The target is a PilZ domain-containing protein from an unclassified Sphingomonas: MNTAGLRTSIDDRSEPRIDVIHRTRLTGADGVDRLVTVVNVSARGLMVRVEGDHAEGDCVQIILPRVGKVAAQVRWSLGGRIGCRLDRMIGMSDYHAILQAMRRA

The starting nanobody, numbered sequentially like the target: QVQLQESGGGLVQPGGSLRLSCAASGLSFPVFAGSWYRQAPGKERELVATTFTEGGTTQYADSVKGRFTISRDNAKNTVSLQMNSLKPEDTAVYYCNLMYDIDGDPYRYWGQGTQVTVSS

Predicted starting complex, target first:
Amino acid sequence: MNTAGLRTSIDDRSEPRIDVIHRTRLTGADGVDRLVTVVNVSARGLMVRVEGDHAEGDCVQIILPRVGKVAAQVRWSLGGRIGCRLDRMIGMSDYHAILQAMRRA
Amino acid sequence: QVQLQESGGGLVQPGGSLRLSCAASGLSFPVFAGSWYRQAPGKERELVATTFTEGGTTQYADSVKGRFTISRDNAKNTVSLQMNSLKPEDTAVYYCNLMYDIDGDPYRYWGQGTQVTVSS
């Protein structure tokens, strides 16, 4: 059903959310750099486990494989998780490369 | 159209128990988080407990840890709160909240509230 070949040929199509466990760094609105865990990713959104308080509307930066630091806005915060909407949608080829990097074991 | 049905509130003596239930219908997406909040008269609404689909984890306000247990039945889209060893300070209107996330954007649904009163 879901094949890597089919998905890689569609640049503008929205990808479903993918559950991951990817440790990286997040710079909060307070400028503080924290080790965090990305737990869900799509071309336009991230769900991150992070300590500390993060308010809706906060601007954050998150380091992702292949594309480096990306800017996002916190859209919800609950129980040490935040939902972030990326300022710019990740292009499909970059998104697939990010997923490959996150899923390597 | 999403509809939430809350039940299980009522009047109980200190030390007693109640079980709150919140059943959802009309959902088009898997619920990411189910929560119970409460609001006592004259106070801000506060989070009591949350269950997350991610990781299957639960979290509780310090004031209810060890006394309350949140659980979920994914097949019925139901979130429940077992409340044991109730104290007068647990008196409040309890609200169910269900949330799902699409590309970072939250969608939240609230119940109407159910009164819990703990009094002699």

All structures and binding effects described here are computed, not measured.

The first candidate is T50Y+F52Q, in CDR2, where T50 rests on target L78 and F52 covers target L78, G79 and R81. Predicted binding is greatly reduced. The model cannot place the binder reliably, but crowding L78 or losing the aromatic cover could be responsible.

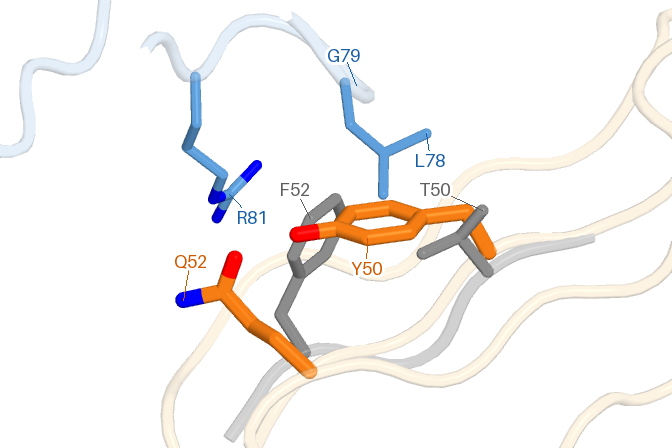
T50Y+F52Q laid onto the parent's pose, with old side chains gray, new ones orange and target L78, G79 and R81 blue. Throughout, dashed lines are the polar contacts of just the one model drawn; some don't hold up in repeat predictions, and the text doesn't count them.

D101K+G104N changes CDR3. D101 forms a salt bridge with target R17, lies against M47 and hydrogen-bonds to W76, while G104 skims the surface around target C84 and R85. Computed binding drops sharply. No dependable pose emerges; lysine may repel R17, and asparagine may not fit where glycine does.

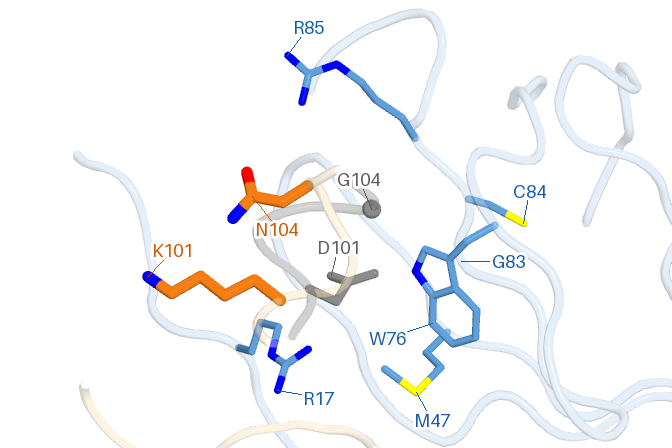
D101K+G104N laid onto the parent's pose, near target R17, M47, W76 and R85.

T50V+G104I alters the threonine against target L78 and the same glycine. Predicted affinity is far lower. The binder's placement is again uncertain. Since valine is close to threonine in size, the bulk added at 104 is the likelier cause.

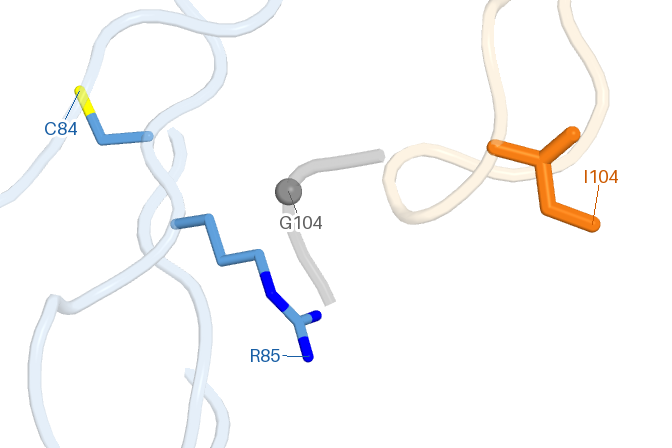
G104I laid onto the parent's pose, beside target C84 and R85.

D101T+P106A replaces the aspartate paired with target R17 and a proline lying on target R75 and W76. Predicted binding is improved, and this becomes the parent. T101 loses the salt bridge and the W76 hydrogen bond but keeps its backbone bond to R17 and its contact with M47 and W76. A106 stays on W76, which gains a backbone hydrogen bond from binder G104. The loop may settle better, though neither mutation can be credited alone.

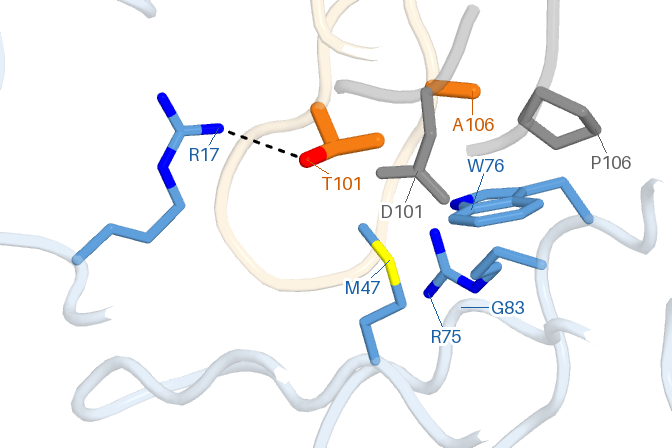
D101T+P106A with target R17, M47, R75 and W76.

In E54L+G104M, the CDR2 glutamate being replaced touches target V39 and pairs with R49 and R81, while the glycine bonds to target W76. The pair is predicted to destabilize the complex severely. L54 makes only glancing contacts, and M104 presses against target R17, G45, L46, C84 and R85 in a shifted pose. That packing apparently cannot repay the lost polar bonds.

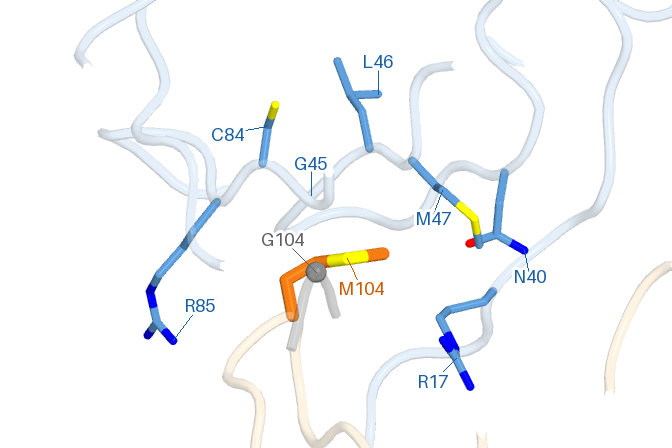
G104M among target R17, G45, L46, C84 and R85.

E54Q+Y100M neutralizes that glutamate and replaces a CDR3 tyrosine resting on target I10. Computed binding goes down. Q54 only brushes the target and M100 has no lasting contact, so the cost may come from the salt bridges, the tyrosine's packing or both.

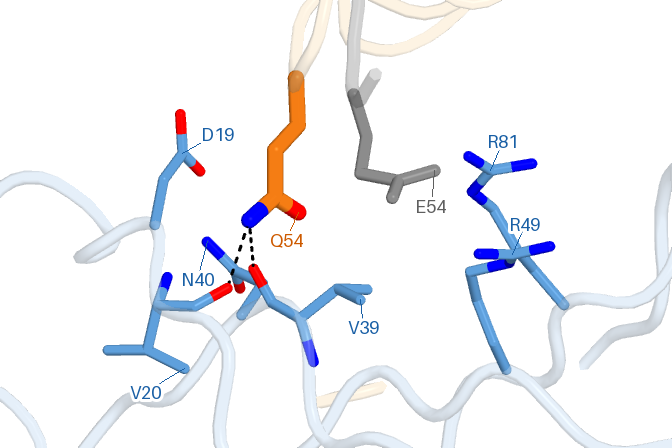
E54Q near target D19, V39, R49 and R81.

Y107A+Y109R exchanges two CDR3 tyrosines, the first grazing target L6 and the second without a regular partner. Predicted affinity is much lower. The binder shifts, losing hydrogen bonds to target S42 and W76. The tyrosines may support the loop's shape despite touching so little of the target.

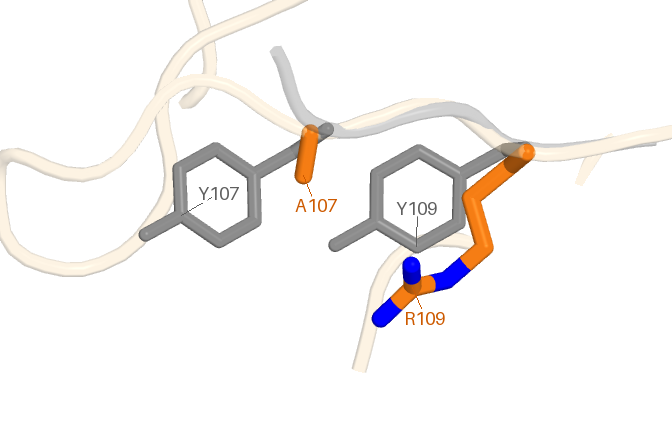
Y107A+Y109R, with the parent laid onto the new pose.

D105H+Y109I changes Y109 along with the CDR3 aspartate that pairs with target R75 and R85. Predicted binding is reduced. The nanobody adopts a different pose, with H105 loosely near target V67, G68 and K69 and I109 unengaged. This suggests that the acid helps locate the loop on the arginines.

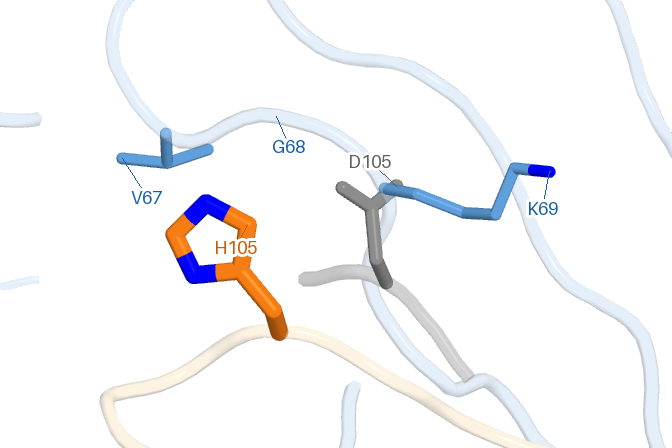
D105H near target V67, G68 and K69, with the parent laid onto the new pose.

D103P+D105E lengthens that acid and replaces D103, which touches target R44 and hydrogen-bonds to S42 and, through the backbone, R85. Computed binding falls. E105 keeps both salt bridges, whereas P103 lies on target R17 and S42 without the hydrogen bonds, and binder E54 loses its salt bridges as the pose moves. Proline is the more plausible culprit.

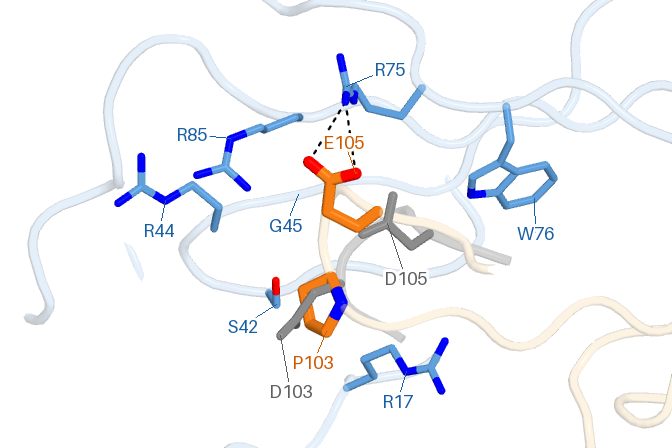
D103P+D105E with target R17, S42, R75 and R85.

E54D+Y107N shortens the acid that reaches target V39, R49 and R81 and replaces the tyrosine near target L6. Predicted affinity is lower. The pose shifts and D54 retains only the R81 salt bridge. Reach may matter as well as charge, although losing Y107 could also contribute.

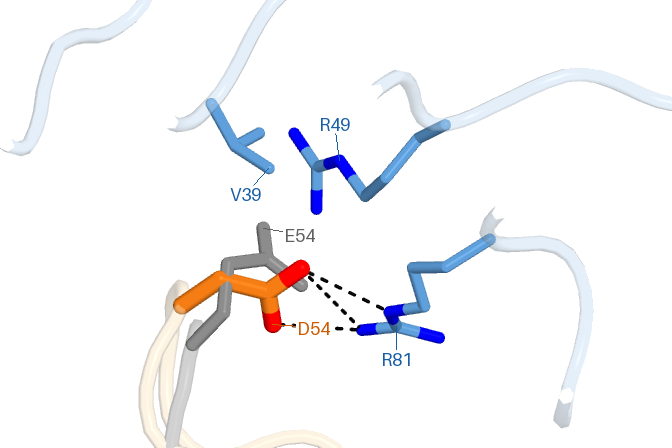
E54D with target V39, R49 and R81.

I102Y+D105E changes a CDR3 isoleucine lying on target I10 and the aspartate at target R75 and R85. It is predicted to stabilize the complex, and both mutations carry forward. In an adjusted pose, Y102 hydrogen-bonds to target E15 and lies against E15 and R17, while E105 keeps its salt bridges and packs along both arginines. A ring with a hydroxyl seems suited to this charged patch, and the longer acid may help too.

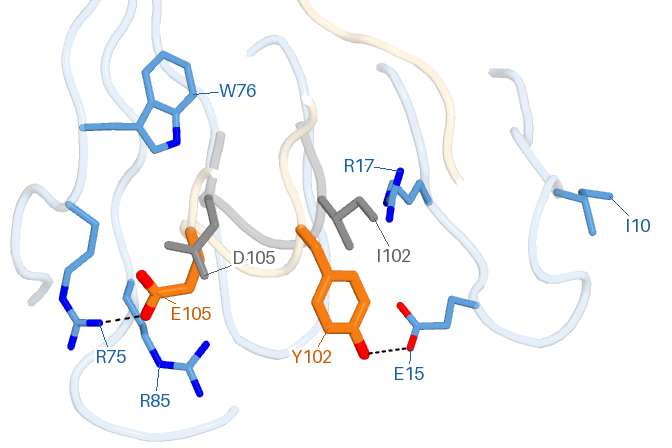
I102Y+D105E with target E15, R17, R75 and R85.

P30K+Y102G replaces a CDR1 proline with no stable contact and the tyrosine on target E15 and R17. Computed binding goes down steeply. K30 finds no partner, G102 scarcely reaches R17, and binder F32 slips off target M47 and W76. Glycine probably sacrifices packing and loosens the loop.

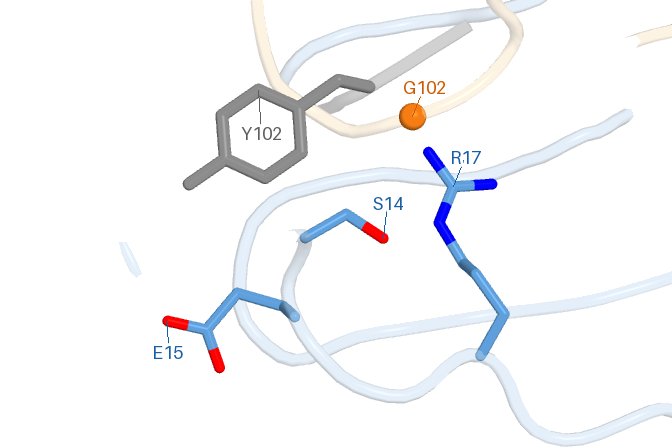
Y102G beside target S14, E15 and R17.

S28K+D103Y alters a CDR1 serine close to target I10 and the aspartate contacting target S42, R44 and R85. Predicted binding is strongly reduced. There is no trustworthy pose to interpret, though the result fits a preference for a small acid at 103.

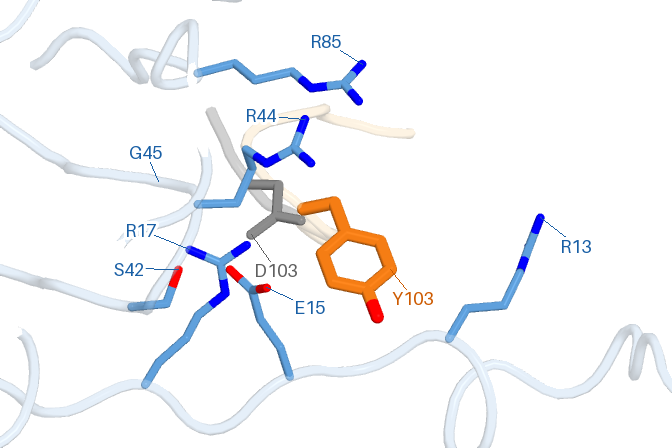
D103Y with target E15, S42, R44 and R85.

L27H+A33M changes two CDR1 residues: L27 has no persistent contact and A33 just reaches target L78. Predicted affinity is far lower. M33 now lies on L78, the binder shifts, and its F32 loses contact with target R81. These small differences do not explain so large a loss.

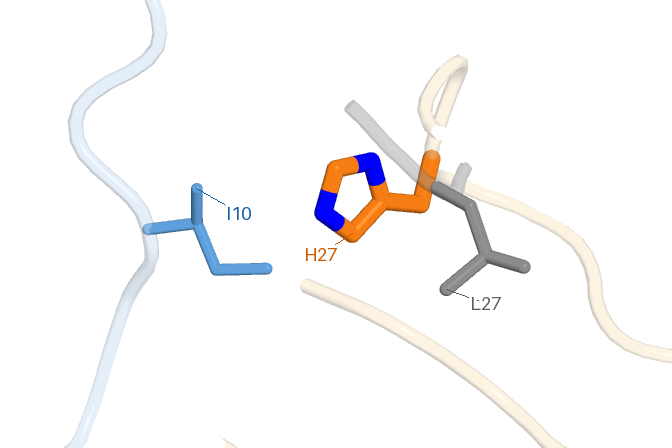
L27H near target I10, with the parent laid onto the new pose.

V31P+A106V involves a CDR1 valine without a steady partner and the alanine on target W76. Computed binding goes up, making this the parent. V106 spans target R75 and W76, while P31 remains unengaged. As the pose moves, binder T101 trades packing on W76 for target R17. Binder D103 gives up target S42 but gains a backbone bond to E15 and a salt bridge with R85. Valine may fill the surface better, though proline could help by stiffening CDR1.

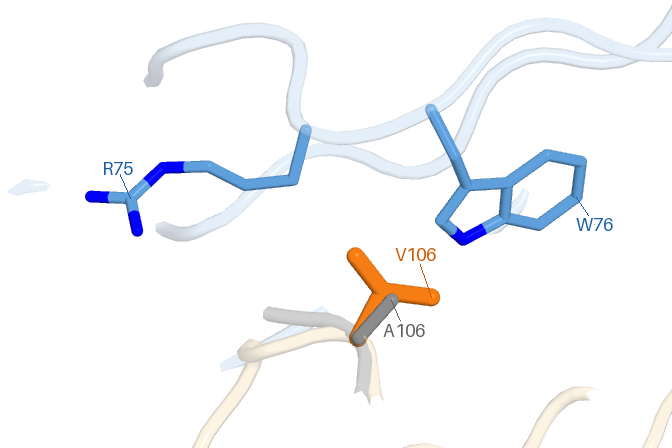
A106V with target R75 and W76.

E105D+R108H shortens the acid on target R75 and R85 and replaces the CDR3 arginine paired with target E56. It is predicted to destabilize the complex greatly, and no reliable pose is found. Because aspartate serves at 105 in earlier parents, suspicion falls more on the shorter, mostly neutral histidine.

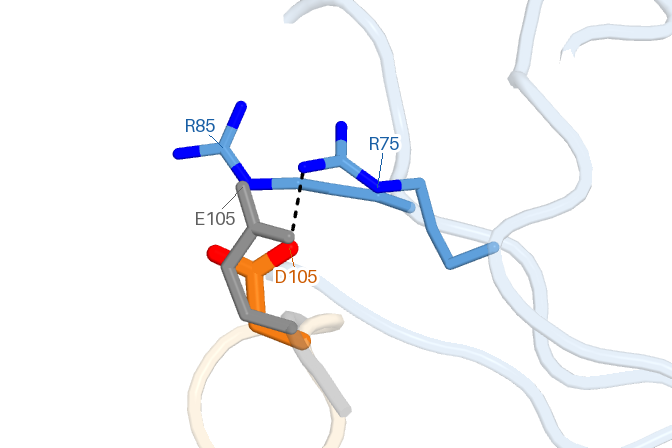
E105D with target R75 and R85.

E54V+Y102R replaces the glutamate on target V39 and R81 and the tyrosine on target E15. Predicted binding is much reduced. In a shifted pose, V54 touches target D19, V39 and N40 and makes a backbone bond to R81, but the salt bridge is gone. R102 lies on target I10 and D11 instead of pairing with E15. The new contacts appear to be poor substitutes.

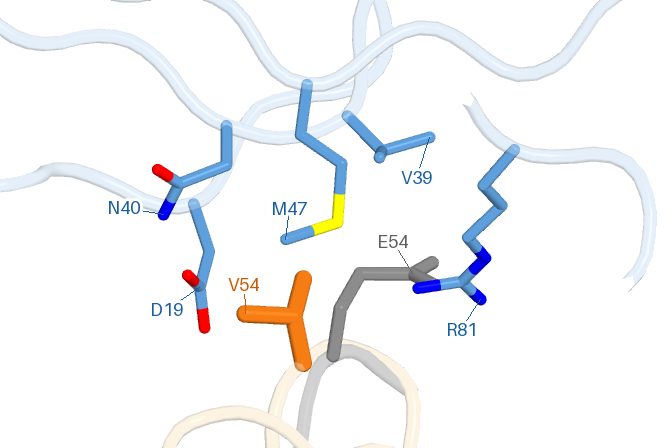
E54V among target D19, V39, N40 and R81.

Q59M+R108H changes the CDR2 glutamine hydrogen-bonded to the backbone of target G79 and the arginine at target E56. Computed binding falls a long way. M59 still touches G79 but cannot make that bond, and H108 has no lasting contact. Either lost polar link could matter, as R108H is never tested alone.

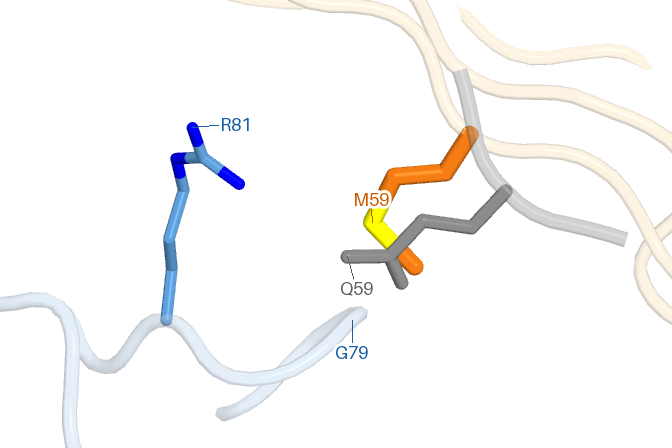
Q59M with target G79 and R81.

V106P+Y107V replaces the valine on target R75 and W76 and a tyrosine with no regular contact in this parent. Predicted affinity is much lower. P106 touches the same pair and V107 reaches target T3, but binder residues 101 to 103 lose contacts with target R17 and E15 as the pose shifts. A change in loop shape is a plausible cause.

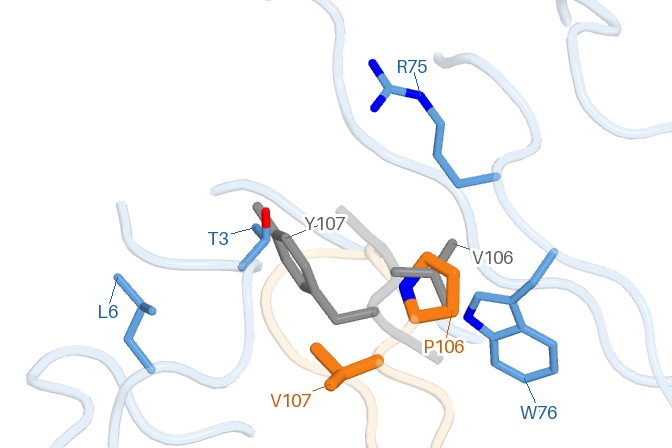
V106P+Y107V with target T3, L6, R75 and W76.

The best design carries V31P+D101T+I102Y+D105E+P106V, with far higher predicted affinity than the start and an interface modelled with moderate confidence: QVQLQESGGGLVQPGGSLRLSCAASGLSFPPFAGSWYRQAPGKERELVATTFTEGGTTQYADSVKGRFTISRDNAKNTVSLQMNSLKPEDTAVYYCNLMYTYDGEVYRYWGQGTQVTVSS

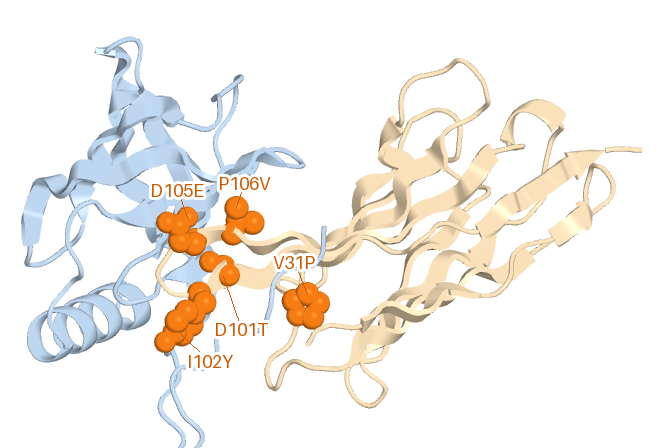
The final complex, with the target pale blue, the binder pale orange and side chains that differ from the start as orange spheres.

The predictions favor a binder that covers the target's hydrophobic M47, W76 and L78 and meets the surrounding arginines with acids. Binder F32, T50, F52, M99 and V106 supply the cover. Glutamate at 54 reaches target R81, aspartate at 103 pairs with R85, and glutamate at 105 engages both R75 and R85. An acid is not required everywhere, since threonine at 101 serves against target R17. The predictions also favor tyrosine at 102 against target E15, arginine at 108 opposite target E56, and polar side chains at 57 and 59 to hydrogen-bond with target R81 and G79.

They disfavor removing the acids at 54, 103 and 105, putting lysine at 101, enlarging G104, or replacing Y107 despite its sparse contacts. Extra hydrophobic contact appears to be a poor trade for an existing salt bridge or hydrogen bond. Every candidate carries two mutations, so each preference at a single position remains an inference.